# Minibinder variants against a NUDIX hydrolase

Target, a NUDIX hydrolase from Hyphomicrobiales: MTADLRVSIHTQYAALPYRPSPDGQLHVLLITSRDSGRWIIPKGWPMPGKTGPQVAAQEAFEEAGVIGKTGDVPVGSYRYVKRRRRTDSMTCLVEVFSLEVTDELERWPETRRRVRSWFTPQDAAARVDEAELKALIGMYGLPR

Starting binder: DDDTAEENLDILAGYRLVFLEIARAAGKGQPVSASSVDLIISFAQRLQGRFAERADDYSPETLRAANALLDKMLTILRALQ

Predicted starting complex, target first:
């Protein structure tokens, strides 16, 4: 990087919520983004005093209305470009933690701002925009 | 994950519904998970911060009412721990 070109990378933490389903596959949960309505996983900025898995769990509750067991180690990461204002943008590196869903709330803090839906890994991968996230979700469709 | 002043008010409304469900369950003697209460408390604190960050975007009356509501809900939730 030169002084005239500055790439700023900002970390976020995300949960990839999953559950078993009767079809023998794990299903994954997606939500819509508030600004564009695109399909994403719950994610957010670092929080003071919280680890990455703790942030992931908090965001899954707030954005998707699910509670569960988070993994302690990221299952992967992906990048996306976030627009903040007219031409302002930033690159976000999102560290992804698995979340085995144990409870699904009928109402949650962002119920009125988000659509929530369960998908097969193949369908979920097709709906998200980021190639790295597609690949990560696709791993949930593979036999163990 | 980015909030506007109007979005914070909508989120507060949704949060209040979650709070009422937790309070109702506790009032009936139904189990309320400690981890769920922790998440709900943590969110109320974060929402207080969101209102403070955009304090200039609200009327003083709106900001006071939002903070008073959040304070009251926190007091009740902490009593459940």
């Amino acid at each position: 990087m030169t002084a005239d070109l500055r790439v700023s990378i900002h970390t976020q933490y995300a949960a990839l919520p999953y559950r078993p389903s009767p079809d023998g596959q794990l299903h994954v949960l997606l939500i819509t983004s508030r600004d564009s309505g695109r399909w994403i996983i719950p994610k957010g900025w670092p929080m003071p005093g919280k680890t990455g898995p703790q942030v992931a769990a908090q965001e899954a509750f707030e954005e998707a209305g699910v509670i569960g067991k988070t993994g302690d180690v990221p299952v992967g990461s992906y990048r996306y470009v976030k627009r903040r204002r007219r031409t302002d943008s930033m690159t976000c590196l999102v560290e992804v933690f698995s979340l085995e869903v144990t409870d699904e709330l009928e109402r949650w803090p962002e119920t009125r701002r988000r659509v929530r839906s369960w998908f097969t890994p193949q369908d979920a991968a097709a709906r998200v925009d980021e190639a790295e996230l597609k690949a990560l979700i696709g791993m949930y469709g593979l036999p163990r | 994950d980015d909030d506007t002043a109007e979005e914070n008010l909508d989120i507060l409304a949704g949060y209040r519904l979650v709070f009422l469900e937790i309070a109702r369950a506790a009032g009936k003697g139904q189990p309320v998970s400690a981890s769920s209460v922790d998440l709900i408390i943590s969110f109320a604190q974060r929402l207080q911060g969101r209102f403070a960050e955009r304090a200039d975007d609200y009327s003083p009356e709106t900001l006071r009412a939002a903070n008073a509501l959040l304070d009251k809900m926190l007091t009740i939730l902490r009593a459940l721990q």

All structures and binding outcomes here were computed predictions of the interface, and none was checked by experiment.

Step 1. D2L replaced an aspartate in the binder's N-terminal loop that only grazed target Arg34, Trp45 and Lys82. The substitution was predicted to be neutral for affinity, and the starting design remained the parent. Leu2 made no lasting contact with the target. The aspartate had probably contributed too little for its charge to be missed.

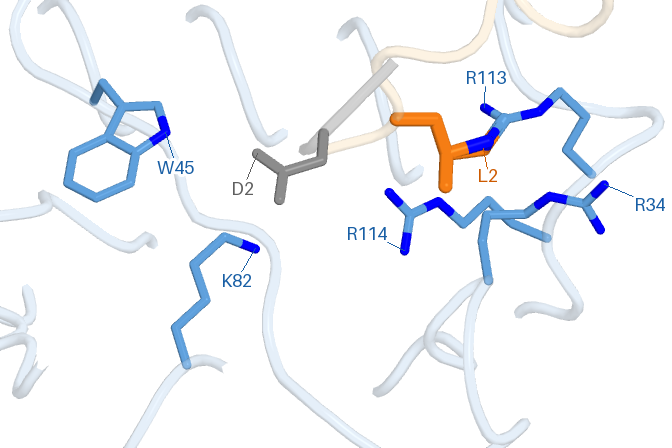
D2L near target Arg34, Trp45 and Lys82, with the old side chain in gray, the new one in orange and target residues in blue. Only one of the repeated predictions is pictured each time, with dashes for its possible hydrogen bonds; the text counts only contacts that most of the models share.

Step 2. F43D put an acid in helix 2, where the binder's phenylalanine had rested against target Phe61, Glu62 and Pro109. Edited this way, the binder was expected to bind less strongly, and the parent was kept. The variant could not be placed reliably on the target. A likely reason is that aspartate gave up a broad nonpolar surface while bringing negative charge close to target Glu62.

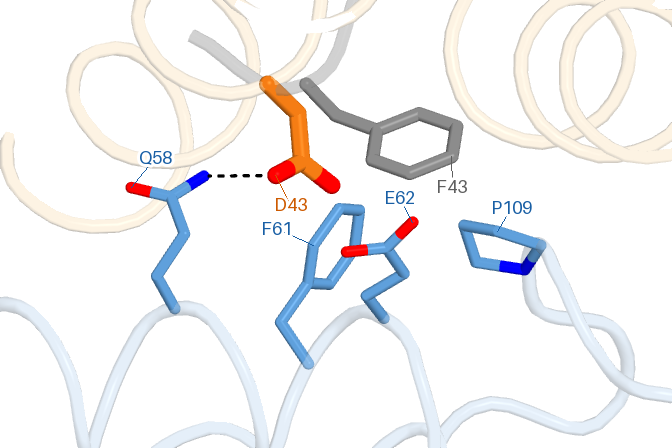
F43D with target Gln58, Phe61, Glu62 and Pro109.

Step 3. S42T added a methyl group to a helix 2 serine that hydrogen-bonded to target Lys50 and Gln58. Where this substitution was made, predicted affinity climbed, and the variant became the parent. Thr42 kept the bond to Lys50 and traded the one to Gln58 for packing. Nearby, binder Asp38 gained a salt bridge with target Lys50, and binder Leu39 reached target Ala57. Threonine probably helped by adding contact surface while retaining a hydroxyl.

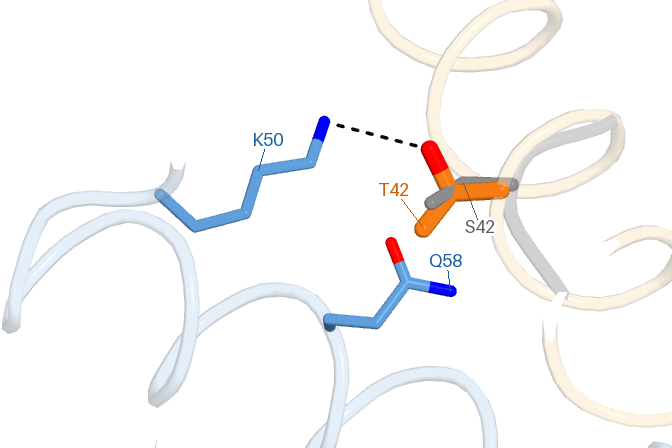
S42T beside target Lys50 and Gln58.

Step 4. R54K exchanged one basic residue for another at a helix 2 position with no persistent target contact. The substitution left modelled binding basically where it was, and it was not carried forward. Lys54 was no more engaged than the arginine, which presumably explains the result.

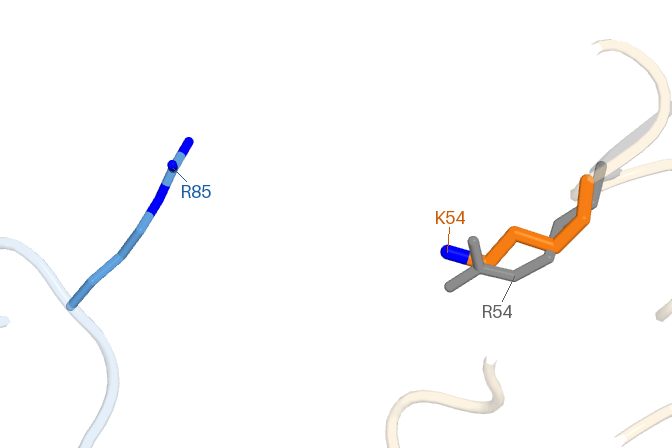
R54K shown with target Arg85.

Step 5. L39K introduced a charge into helix 2, where the leucine had packed against target Ala57, Gln58, Phe61 and Ile67 and made a backbone hydrogen bond to Gln58. The substitution reduced predicted affinity, so the parent stood. Lys39 kept these contacts except the one with Ile67, and binder Thr42 lost its hydrogen bond to target Lys50. The lysine's aliphatic stem could apparently imitate part of the leucine, but its charged tip probably suited this largely nonpolar patch poorly.

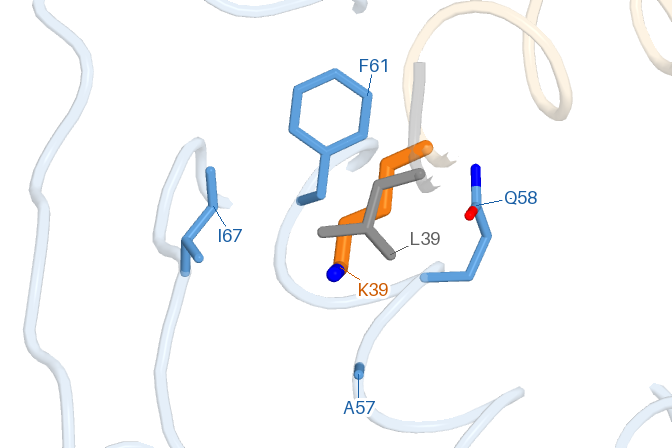
L39K among target Ala57, Gln58, Phe61 and Ile67.

Step 6. D1E and E7D were made together. In the parent, Asp1 of the loop formed a salt bridge with target Lys82, while Glu7 of helix 1 packed and paired with target Arg34 and Arg113. With both substitutions, the binder was expected to bind about as strongly, and neither was kept. Glu1 paired with target Arg114 instead, Asp7 held only Arg113, and binder Leu39 lost touch with target Ala57. This basic surface may accept acids in several arrangements, though the separate effects were not resolved.

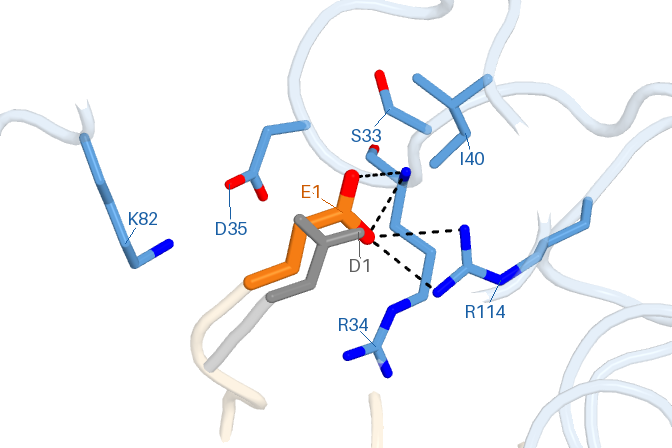
D1E with target Arg34, Lys82 and Arg114.

Step 7. D10E lengthened a helix 1 acid that formed salt bridges with target Arg112 and Arg113 and also lay against the latter. Computed affinity was preserved, and the parent did not change. Glu10 retained only the salt bridge to Arg113. Keeping a negative charge by these arginines may have mattered more than its exact reach.

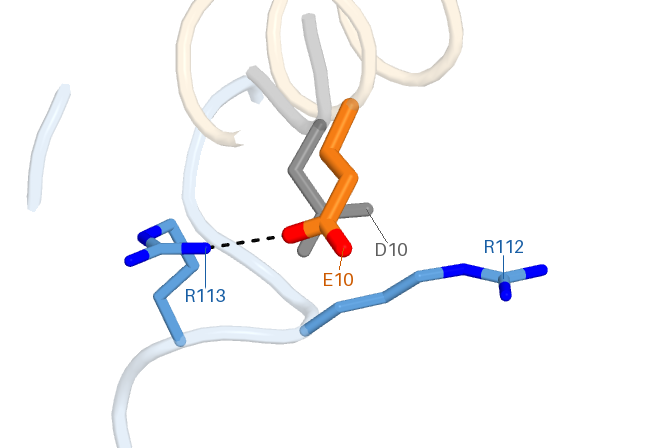
D10E beside target Arg112 and Arg113.

Step 8. V18I enlarged a helix 1 valine that sat against target Phe61 and Trp108. In essence, it pushed predicted binding neither up nor down, and valine stayed in the parent. Ile18 still met Trp108 but left Phe61 for target Arg107 and Pro109. The packing gained seems to have roughly offset the packing lost.

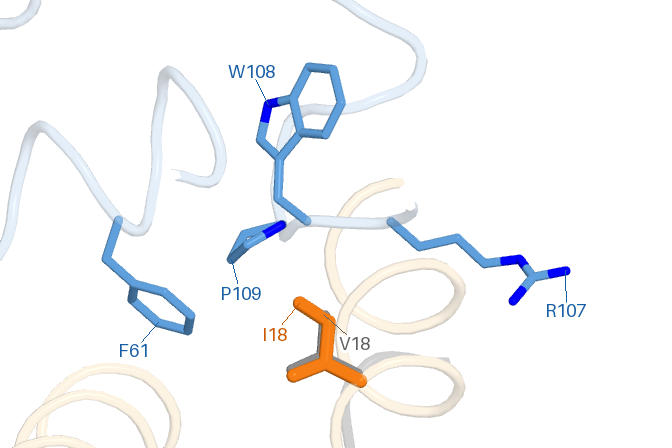
V18I with target Phe61, Arg107, Trp108 and Pro109.

Step 9. D1N removed the side-chain charge from the binder's first residue, which had paired with target Lys82. The substitution was neutral with respect to predicted affinity and was not retained. Asn1 found no stable partner on the target. A salt bridge at a chain end, probably mobile and exposed to water, appeared to be worth little.

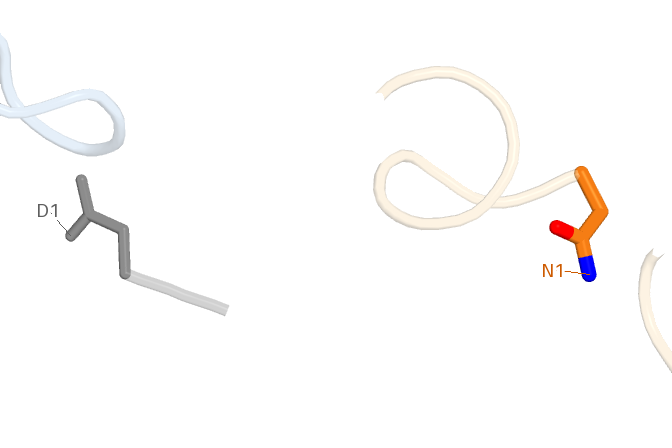
D1N, with the old binder superimposed on the new pose.

Step 10. E21K and F43R placed a positive charge in each of helices 1 and 2. Binder Glu21 had only brushed target Arg107, whereas binder Phe43 lay against target Glu62 and Pro109. So edited, the binder was predicted to bind far less strongly, and the parent was kept. No dependable bound arrangement emerged from which to read new contacts. Loss of the aromatic ring and repulsion between binder Lys21 and target Arg107 were both plausible causes, which this step could not separate.

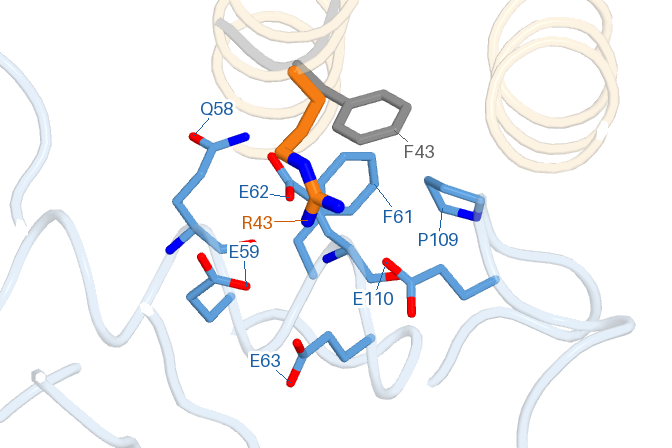
F43R with target Glu59, Phe61, Glu62 and Pro109.

Step 11. L39Y set an aromatic ring in place of the helix 2 leucine that contacted target Ala57, Gln58, Phe61 and Ile67. With this substitution, modelled affinity fell, and leucine was retained. Tyr39 touched the same residues and kept the backbone hydrogen bond to Gln58. The losses lay elsewhere: binder Asp10, Val18 and Thr42 gave up their interactions with target Arg112, Phe61 and Lys50, respectively. The bulkier ring may have shifted the whole binder, suggesting that size mattered here as well as polarity.

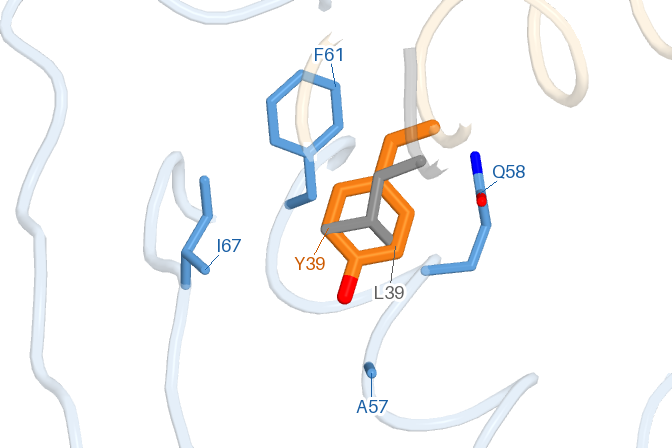
L39Y among target Ala57, Gln58, Phe61 and Ile67.

Step 12. D3F replaced a loop aspartate that formed a salt bridge with target Arg34. The substitution pushed predicted binding upward and joined S42T in the parent. Phe3 packed against target Arg34 and Glu110. Binder Asp10 also gained packing with target Arg112, and binder Arg50 no longer sat near the like charge of Arg34. An aromatic ring can lie along the flat end or the stem of an arginine, and such contact, with the eased repulsion, probably outweighed the lost ion pair.

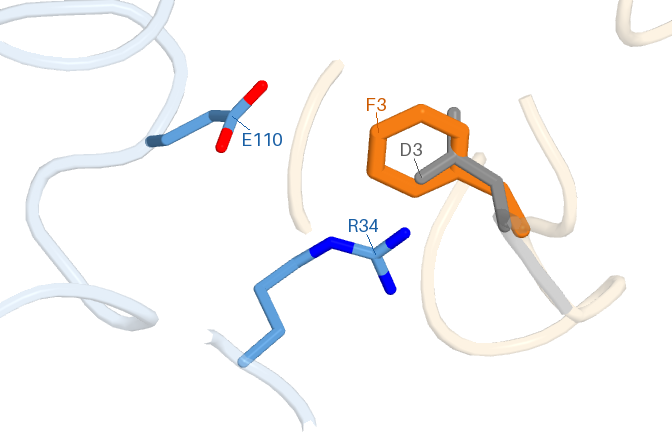
D3F beside target Arg34 and Glu110.

Step 13. F43R was now made alone, removing the helix 2 ring that rested on target Glu62 and Pro109. The substitution greatly reduced predicted affinity and was discarded. The variant's position on the target was again uncertain, so no new contacts could be assigned. Arginine might in principle have paired with Glu62, yet it was damaging even without E21K. Since aspartate had also fared poorly, the site probably required nonpolar packing that neither charged residue could supply.

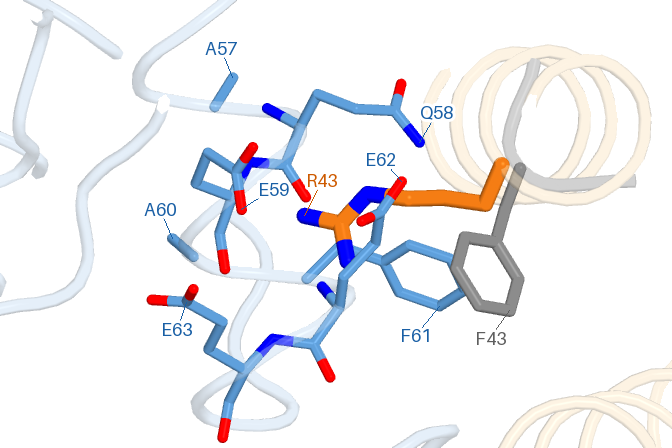
F43R with target Gln58, Glu59, Phe61 and Glu62.

Step 14. S35Q lengthened a helix 2 serine that had no regular contact with the target. Carrying this substitution, the binder was expected to bind more strongly, and it became the parent. Gln35 lay against target Ile67 and hydrogen-bonded to the backbone of target Gly68. Binder Asp2 gained a backbone hydrogen bond to target Arg34, while binder Leu39 lost contact with target Ala57. Glutamine's reach likely extended the interface to a strand that serine was too short to engage.

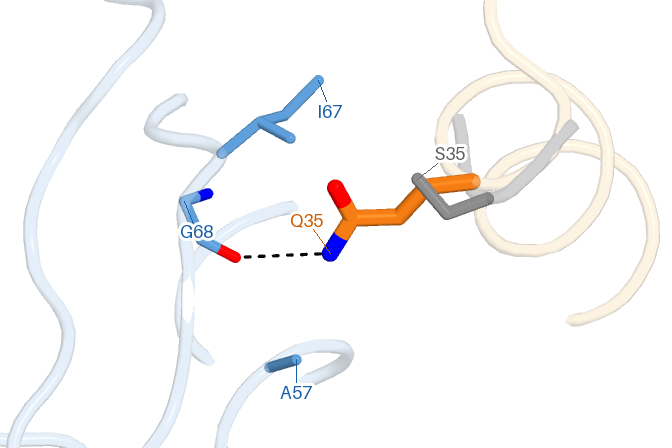
S35Q with target Ala57, Ile67 and Gly68.

Step 15. Y15G and I40M were made together. Binder Tyr15, in helix 1, had only skimmed target Pro109, and binder Ile40, in helix 2, packed against target Phe61. Where both were made, predicted affinity climbed sharply, and the pair was carried forward. Gly15 remained in marginal contact with Pro109, and Met40 still met Phe61. Binder Val18 gained packing with target Leu105, while the binder's Asp2 and Asp38 lost their bonds to target Arg34 and Lys50, respectively. These contacts did not explain so large a gain. Removing a bulky ring or introducing a flexible methionine may have allowed a closer fit, but neither could be credited alone.

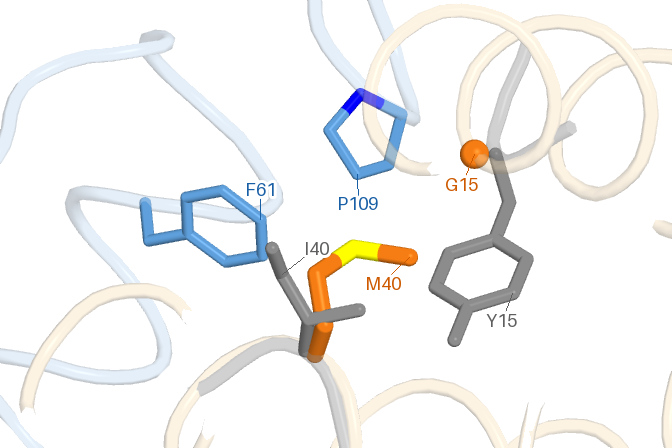
Y15G and I40M with target Phe61 and Pro109.

Step 16. D10E was repeated in the new parent, where the helix 1 aspartate both packed and formed salt bridges with target Arg112 and Arg113. Computed binding basically did not move, and the parent was kept. As in step 7, Glu10 held only the salt bridge to Arg113, again suggesting that either acid would serve.

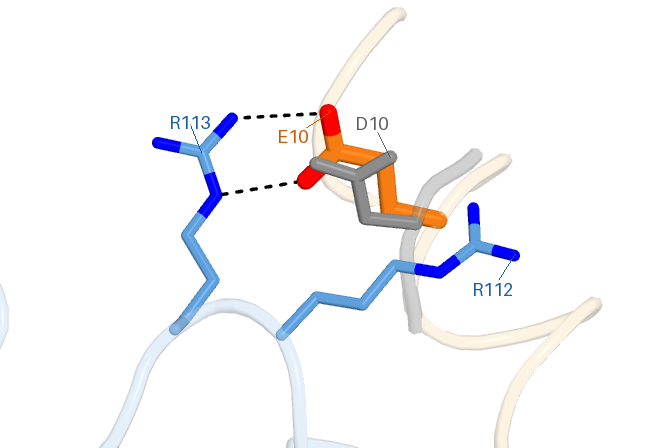
D10E next to target Arg112 and Arg113.

The best design overall was the parent from step 15, carrying D3F, Y15G, S35Q, I40M and S42T. It was predicted to bind far better than the starting binder, and its interface was modelled with confidence.

Final binder: DDFTAEENLDILAGGRLVFLEIARAAGKGQPVSAQSVDLMITFAQRLQGRFAERADDYSPETLRAANALLDKMLTILRALQ

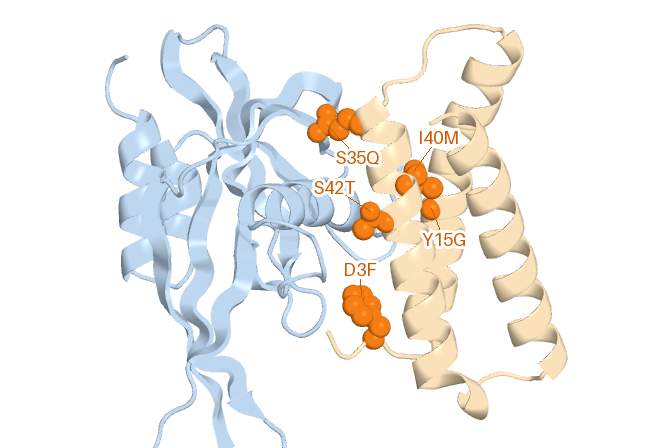
The whole final complex, with the target in pale blue, the binder in pale orange and side chains that differ from the start as orange spheres.

For this target, the predictions favored a nonpolar core around target Phe61, Ile67, Trp108 and Pro109. Binder Phe43 and Leu39 were its most sensitive tested positions: aspartate or arginine at 43, and lysine or the larger tyrosine at 39, all lowered predicted affinity. Binder Ile11, Val18 and Met40 completed the core, with isoleucine tolerated at 18. Gly15 and Met40 were strongly favored, but were tested only as a pair.

Beside the core, the predictions favored polar side chains that both packed and hydrogen-bonded: threonine at binder position 42, against target Lys50 and Gln58, and glutamine at 35, against target Ile67 and Gly68. Complementary charges lay further out. Binder Glu6, Glu7 and Asp10 faced the basic patch of target Arg34, Arg112 and Arg113, while binder Arg46 and Arg50, which were never varied, faced the acidic patch of target Glu59 and Glu62. At binder position 3, an aromatic ring against target Arg34 was preferred to an acid, whereas the substitutions tried at 1, 2, 10 and 54 made little difference. Overall, the predictions favored keeping charge out of the core, avoiding extra bulk at binder position 39, and adding packing around the edges.